# Antibody Fv substitutions against a heavy metal transporter

Target, a heavy metal transporter (possibly one domain of it): MSRTITVEGMSCGGCESTVEDALEGVAGVDSASADRERDAATVEGDADPDALVAAVEDAGYDASA

Starting Fv, numbered sequentially along each chain: VH: QVQLVQSGAEVKKPGSSVKVSCKASGGTISNLGISWVRQAPGQGLEWMGWIIAHNGKTNYAQKFQGRVIITADESSNTAYMELNSLKSEDTAVYYCAKGQWYYTGVYYYFGSLGLAIWGQGTMVTVSS VL: DIVLTQTPLSLPVSLGDQASISCRSSQSFVAGNGVTFLHWYLQKPGQSPKLLIYKVSNRLSGVPDRFSGSGSGTDFTLKISRVEAEDLGVYFCSQVLFGYIYTFGAGTKLELK

Predicted complex (target, then binder):
Amino acid sequence: MSRTITVEGMSCGGCESTVEDALEGVAGVDSASADRERDAATVEGDADPDALVAAVEDAGYDASA
Amino acid sequence: QVQLVQSGAEVKKPGSSVKVSCKASGGTISNLGISWVRQAPGQGLEWMGWIIAHNGKTNYAQKFQGRVIITADESSNTAYMELNSLKSEDTAVYYCAKGQWYYTGVYYYFGSLGLAIWGQGTMVTVSS
Amino acid sequence: DIVLTQTPLSLPVSLGDQASISCRSSQSFVAGNGVTFLHWYLQKPGQSPKLLIYKVSNRLSGVPDRFSGSGSGTDFTLKISRVEAEDLGVYFCSQVLFGYIYTFGAGTKLELK
């Protein structure tokens, strides 16, 4: 299952890696890919959208599903 | 609460390898980032790398890239750190630690809280 | 690489004193929403490090309110309002950077005069 969430504040490639690592730490996530130019991240797996948003916000970025 | 219990002390010769285990109890490692940090005698803390146990993704400190291998075995609830081509300056206490935090009670992940839970440490001595 | 410089390296105190420990980062790192992942640990003799303060100023559950953290940019401080015997040991600051790369300061030893 694929899901895209909005992620704001990613100003560089290091920010994308941080968001990807945070999302991949959520139960049910197989992989994540962040794109700072689109203010988005795509998540593969079966994970609770609220958990995805919480993980990104804990990593220091604003997110919405 | 999760506890991390590490394997016992090791004495190694230069050029050999060591593999230290870190077993979690009171919770699963499946949704965790497990970090490895070492401390040479009388010295500070040095981060080596981490693993996300459920997908095997790793990140290694540049200093250890090419010498360190961090793995996890979900079935035994254990993470491992292997350091190859040992030198005398690798003599240190090696810790596993997790940045686990409950957020709203829904999930575990290594996150912004730093390393909240630490193993007891494993002394590795490298001498001729 | 970011270097964390702690001062002093040794801080002799009497019980009941106020203690102040500085951590300076070689460069500022702030996450996209303004958060700084600057943490403080205490390592007592013969023990593993223990997390005390996370994200500059947040005390971990069970940490006494005599511990406080502050700072921004590159300059951060840990204060202990009234030092107790259980507070003695080595204090480390740590910063988490992009990709969850962890760095540590060299430590400040809080010890009795």

The structures and changes in binding described here are computed predictions, and none was measured.

## Trial 1: VL G99Y

VL G99Y put a large aromatic side chain into CDR-L3. The starting Fv, which served as the first working design, had no reliably placed complex, so Gly99 had no known partners. With the substitution, contact with the target was predicted to weaken, and it was dropped. The variant could not be placed reliably either, leaving no contacts to explain the result.

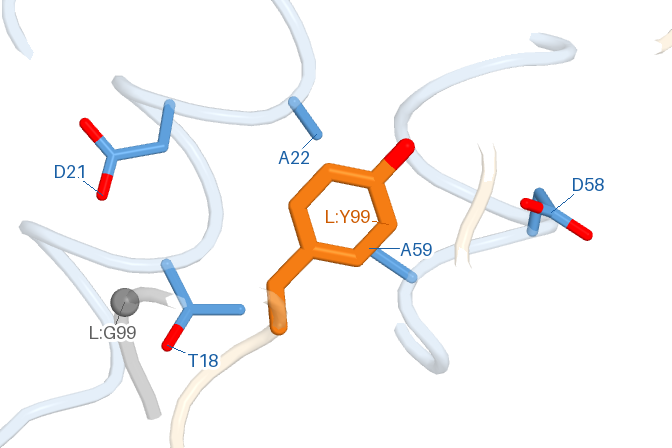
VL G99Y near target Thr18, Asp21 and Ala22, with the old binder overlaid on the new pose (old side chain gray, new one orange, target residues blue). Throughout, dashed lines are the polar contacts of just the one model drawn; some don't hold up in repeat predictions, and the text doesn't count them.

## Trial 2: VL N33D and F37L

In CDR-L1, N33D added a negative charge and F37L replaced a ring with a branched side chain. Neither original residue had assignable contacts. Predicted binding was worse than that of the working design, and both were discarded. The pose stayed uncertain. An extra carboxylate may suit this acidic target poorly, but the two effects could not be separated.

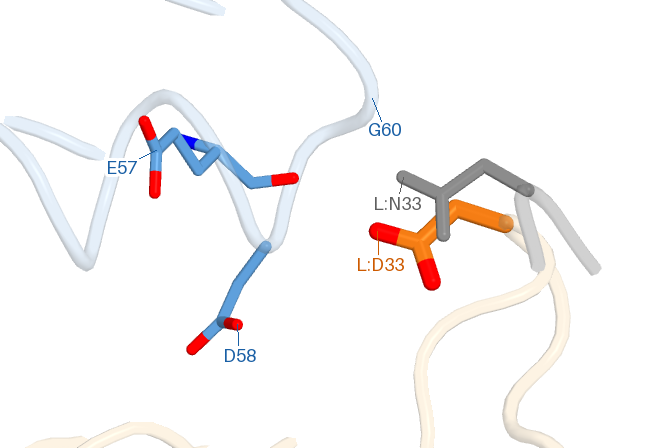
VL N33D near target Glu57, Asp58 and Gly60, with the old binder overlaid on the new pose.

## Trial 3: VL Y100T

VL Y100T exchanged a CDR-L3 tyrosine, whose partners were unknown, for a small residue that also carries a hydroxyl. This pushed predicted binding downward, so Tyr100 stayed. No dependable pose emerged, and the lost ring surface was only a possible cause.

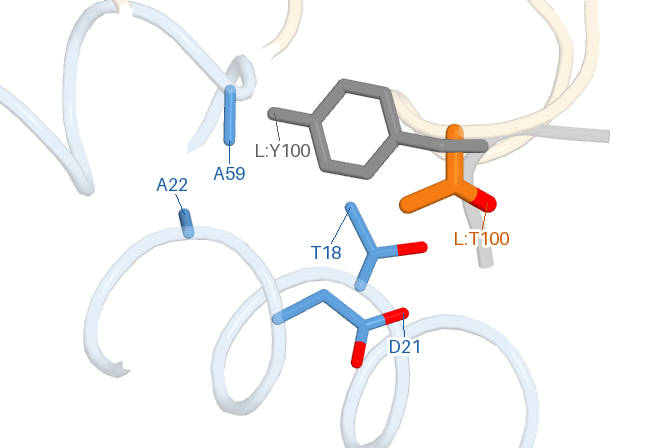
VL Y100T with target Thr18, Asp21, Ala22 and Ala59.

## Trial 4: VH F110H

VH F110H made a CDR-H3 ring smaller and more polar. What Phe110 touched was unresolved. The predicted effect on binding was unfavorable, and the substitution was set aside. Histidine may offer too little nonpolar surface here, though there was no trustworthy complex to check this against.

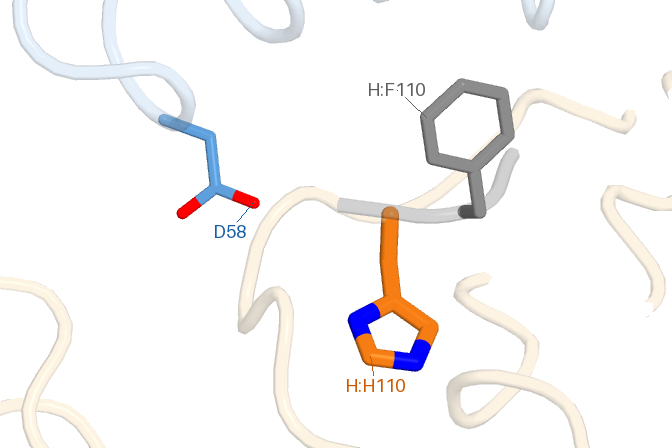
VH F110H near target Asp58, with the old binder overlaid on the new pose.

## Trial 5: VL G32F

VL G32F placed a bulky ring at a CDR-L1 glycine with no established contacts. The Fv was expected to bind more loosely afterwards, and Gly32 was retained. The variant's position on the target remained unclear. Glycine allows backbone shapes that other residues resist, which the loop may have needed.

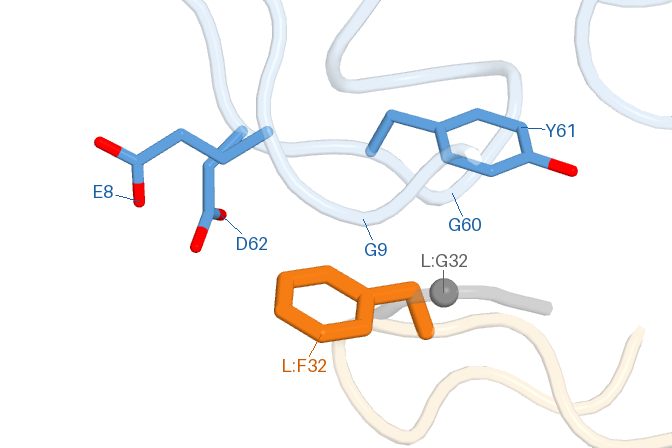
VL G32F with target Gly9, Gly60, Tyr61 and Asp62.

## Trial 6: VL F98Y and Y100A

Within CDR-L3, F98Y added a hydroxyl to one ring while Y100A removed another ring altogether. Neither old residue had defined partners. With both applied, contact with the target was predicted to weaken, and neither was kept. No reliable pose was found. The result agreed with trial 3 in disfavoring a small residue at VL 100, although F98Y could have contributed.

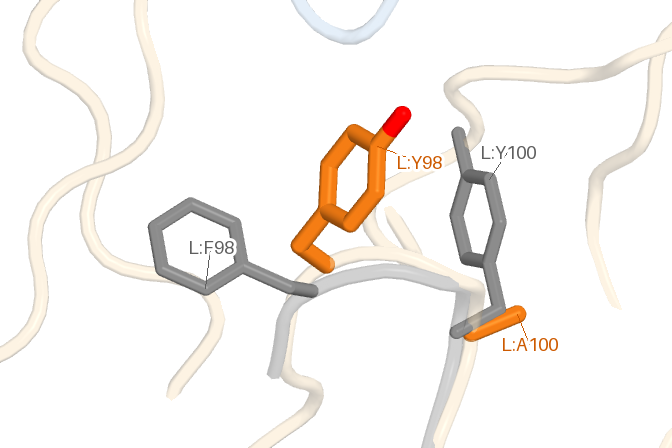
VL F98Y and Y100A, with the old binder overlaid on the new pose and no target residue close enough to draw.

## Trial 7: VL Y100F

VL Y100F removed only the hydroxyl of Tyr100, whose contacts were still unknown. Predicted binding was better than that of the working design, and the variant took its place.

The complex now had a well-defined pose. VL Phe100 lay against Thr18, Asp21 and Ala22 on one target helix and Ala59 on the other. This patch of small side chains probably suited a nonpolar ring: threonine and alanine would cover too little of it, while tyrosine might bury a hydroxyl without a partner.

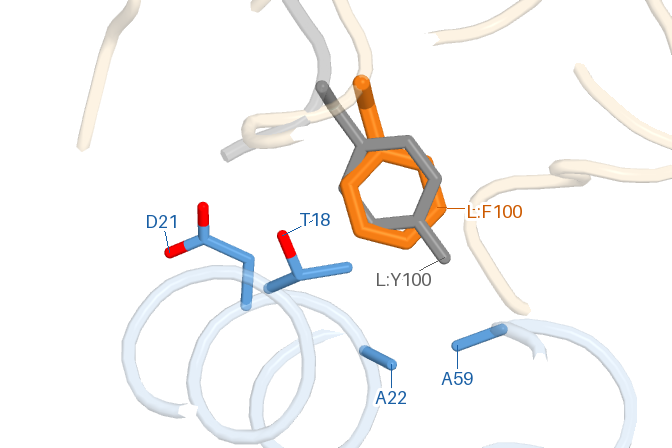
VL Y100F with target Thr18, Asp21, Ala22 and Ala59.

## Trial 8: VH W50H and VL A31I

VH W50H shrank a CDR-H2 ring that rested on target Asp21, and VL A31I enlarged a CDR-L1 residue that touched target Gly60. Together they drove predicted binding sharply downward and were rejected. The pose became uncertain again. Histidine may have lost the broad surface of tryptophan, or isoleucine may have crowded the close approach to Gly60.

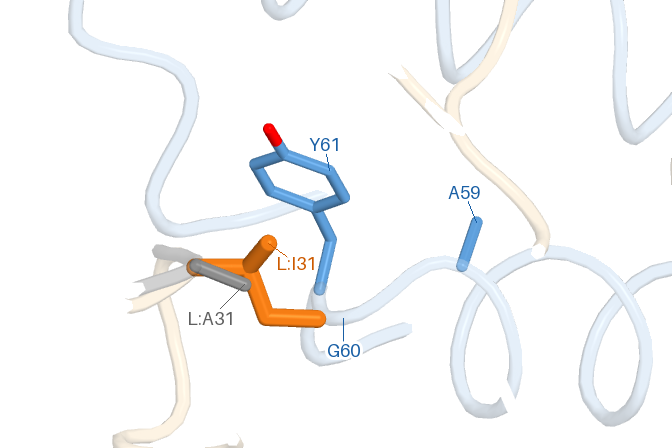
VL A31I near target Ala59, Gly60 and Tyr61, with the variant overlaid on the earlier design's pose.

## Trial 9: VL G99N

VL G99N added a short amide side chain where Gly99 hydrogen-bonded to target Thr18 through its backbone. The predicted effect on binding was strongly favorable, and Asn99 joined the working design.

Asn99 preserved the Thr18 bond, packed against target Ser17, and formed hydrogen bonds to the Ser17 backbone and the side chains of Ser17 and Asp21. A compact amide that both donates and accepts hydrogen bonds apparently matched this polar stretch of helix. Glycine offered no such groups, and the tyrosine of trial 1, tried in a different background, may have been too large.

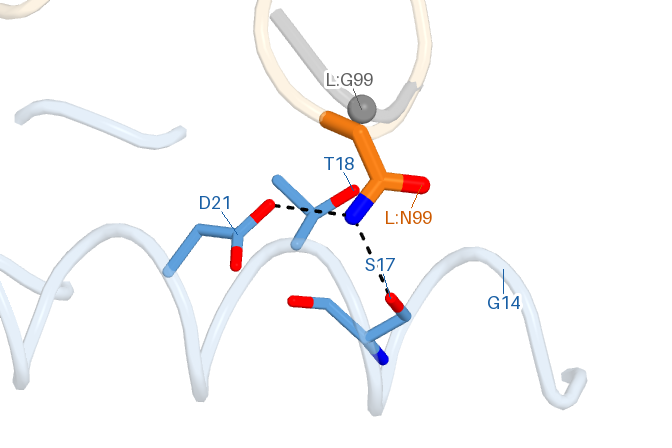
VL G99N with target Gly14, Ser17, Thr18 and Asp21.

## Trial 10: VH Y107F and Y109R

In CDR-H3, Y107F removed the hydroxyl from a ring lying on target Asp50, Ala51 and Ala54, and Y109R put a positive charge where tyrosine touched target Asp58. The Fv was expected to bind more tightly, and both were carried forward.

Phe107 kept the same partners, while Arg109 packed against Ala54 and Asp58 and formed a salt bridge with Asp58. VH Phe110 gained packing and a backbone hydrogen bond with Asp58 but left target Asp21. VH His54 and Ser112 lost hydrogen bonds to the backbones of target Val29 and Asp58, respectively. The charge pairing was a plausible source of the gain, though neither substitution was tested alone.

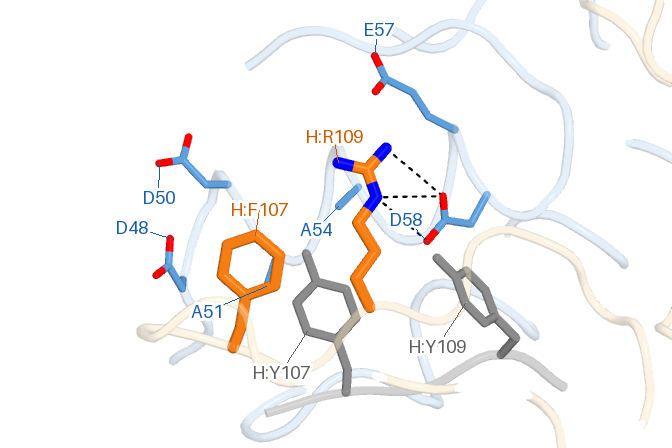
VH Y107F and Y109R near target Asp50, Ala51, Ala54 and Asp58, with the old binder overlaid on the new pose.

## Trial 11: VL N99G

VL N99G restored the original glycine, removing the side chain that bonded to target Ser17 and Asp21. Contact with the target was predicted to weaken greatly, so Asn99 stayed. The variant had no dependable pose, suggesting that the amide's hydrogen bonds still anchored the complex after the CDR-H3 changes.

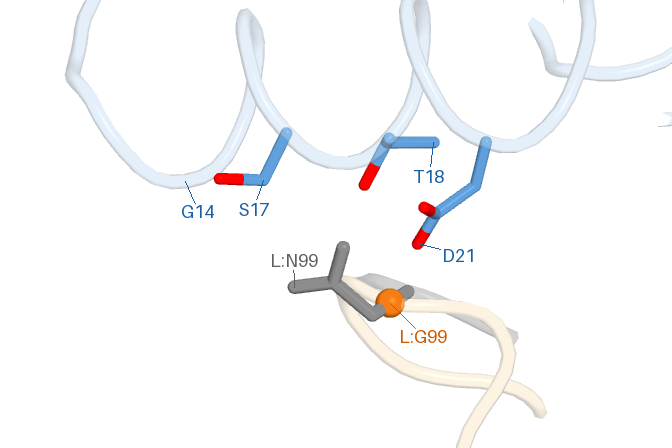
VL N99G with target Gly14, Ser17, Thr18 and Asp21.

## Trial 12: VH N55D and VL N33D

Two asparagines became aspartates. VH Asn55 in CDR-H2 only grazed target Glu24, while VL Asn33 packed against target Gly60 and Tyr61 and shared a backbone hydrogen bond with Gly60. Predicted binding was far worse than that of the working design, and the pair was dropped.

The complex could no longer be placed reliably. Repulsion was a likely reason, since VH 55 faced Glu24 and VL 33 lay near target Glu57 and Asp62. As in trial 2, N33D was not tested alone.

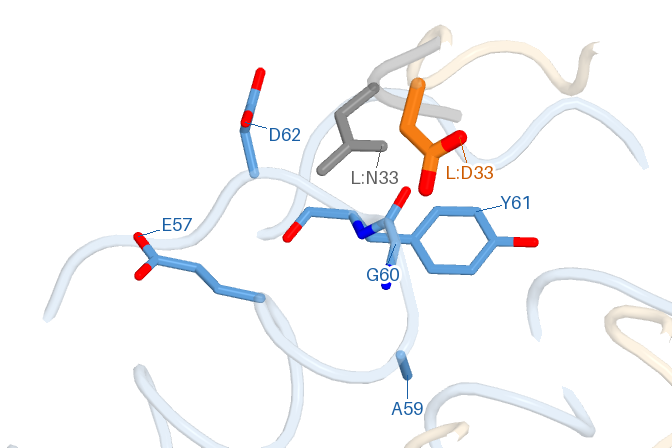
VL N33D near target Glu57, Gly60, Tyr61 and Asp62, with the variant overlaid on the earlier design's pose.

## Trial 13: VH N31M and K57Y

VH N31M replaced a CDR-H1 residue that touched target Ala27, and K57Y replaced a CDR-H2 lysine that formed salt bridges with target Asp21 and Glu24. The pair pushed predicted binding steeply downward and was not kept. No clear pose survived. Losing the positive charge between those carboxylates was the most obvious explanation, but the methionine may also have played a part.

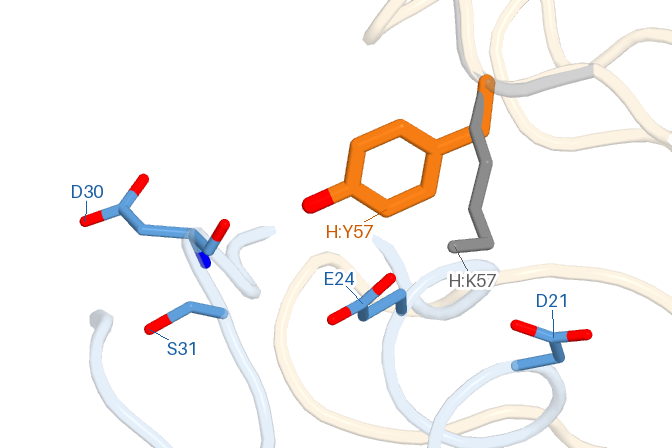
VH K57Y near target Asp21 and Glu24, with the variant overlaid on the earlier design's pose.

## Trial 14: VH I52F and W101E

VH I52F enlarged a CDR-H2 residue that touched target Gly25, and W101E put a carboxylate in place of a CDR-H3 tryptophan with no persistent target contact. The predicted effect on binding was favorable, and both entered the working design.

Phe52 spread across target Asp21, Glu24 and Gly25. Nearby VH His54 gained a hydrogen bond to the target Val26 backbone and packing against Ala27. Glu101 made no lasting contact, which may be why its charge was tolerated. Gly25 leaves the helix surface open for a flat ring, so Phe52 was the likelier contributor, although an indirect effect of Glu101 could not be excluded.

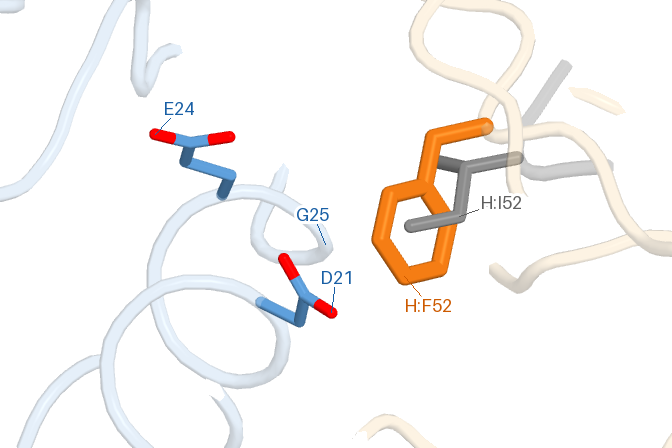
VH I52F with target Asp21, Glu24 and Gly25.

## Trial 15: VH G111M and VL G32M

Two glycines became methionines. VH Gly111 in CDR-H3 had hydrogen-bonded through its backbone to target Asp58, and VL Gly32 to the backbone of target Gly60. The Fv was expected to bind much more loosely, and both glycines were retained.

Met111 made no persistent contact. Met32 touched target Gly9 and Tyr61 but lost the Gly60 bond. VH Arg109 also came away from target Ala54, and VH Phe110 from Gly25 and Ala55. The added bulk probably disturbed loops that depended on close backbone approach. This fitted the G32F result, though the two methionines' effects were not separated.

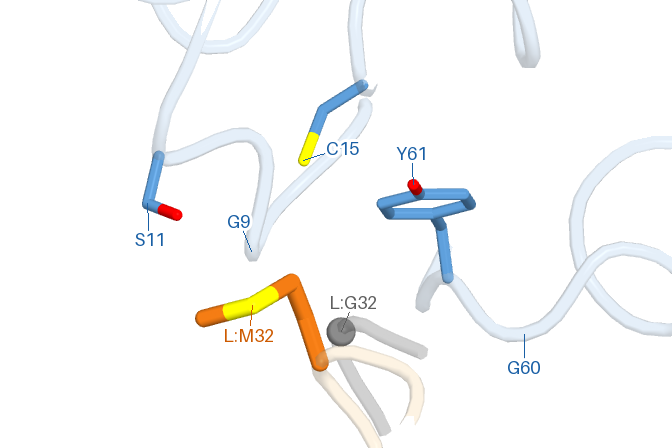
VL G32M with target Gly9, Gly60 and Tyr61.

## The resulting design

The best design was the one from trial 14, carrying VH I52F, W101E, Y107F and Y109R with VL G99N and Y100F. It had a well-defined modelled interface and was predicted to bind far better than the starting Fv.

Its sequence: VH: QVQLVQSGAEVKKPGSSVKVSCKASGGTISNLGISWVRQAPGQGLEWMGWIFAHNGKTNYAQKFQGRVIITADESSNTAYMELNSLKSEDTAVYYCAKGQEYYTGVFYRFGSLGLAIWGQGTMVTVSS VL: DIVLTQTPLSLPVSLGDQASISCRSSQSFVAGNGVTFLHWYLQKPGQSPKLLIYKVSNRLSGVPDRFSGSGSGTDFTLKISRVEAEDLGVYFCSQVLFNFIYTFGAGTKLELK

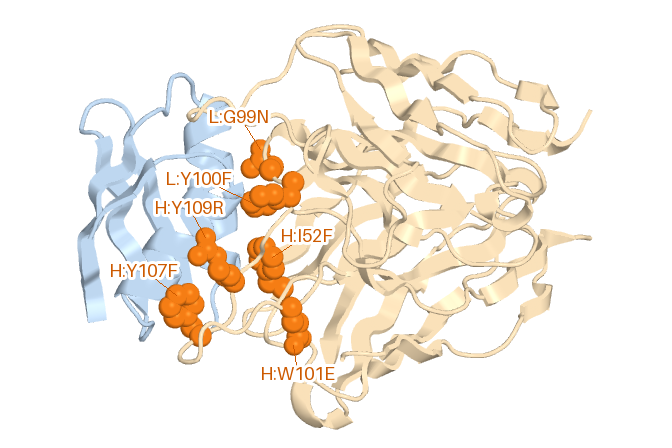
The final complex, with the target in pale blue, the binder in pale orange and the side chains that differ from the start as orange spheres.

## What the target wants from a binder

The predictions favored aromatic rings over the small residues of the target's two helices. The clearest case was VL Phe100 on Thr18, Ala22 and Ala59, where phenylalanine beat tyrosine and smaller residues fared worse. In the final model, VH Phe110 covered Ala22, Gly25 and Ala55, VH Phe52 covered Gly25, and VH Phe107 covered Ala51 and Ala54. VH Trp50 rested on Asp21, and VL Phe98 on Cys12, Gly14 and Cys15.

Polar positions favored well-matched partners. The best-supported was the short amide of VL Asn99 at target Ser17 and Asp21. Positive charges met the target's carboxylates, with VH Lys57 at Asp21 and Glu24 and VH Arg109 at Asp58, though both were varied only alongside other substitutions. VH His54 and Asn55 bonded to the target backbone around Glu24.

The predictions also favored keeping glycine at VL 32 and VH 111, where the binder's backbone bonded to target Gly60 and Asp58. Changes to avoid, on evidence mostly from paired substitutions, were added bulk at these glycines or at VL Ala31, shrinking the contacting rings, removing the charge of VH Lys57, and placing carboxylates beside the target's acidic residues.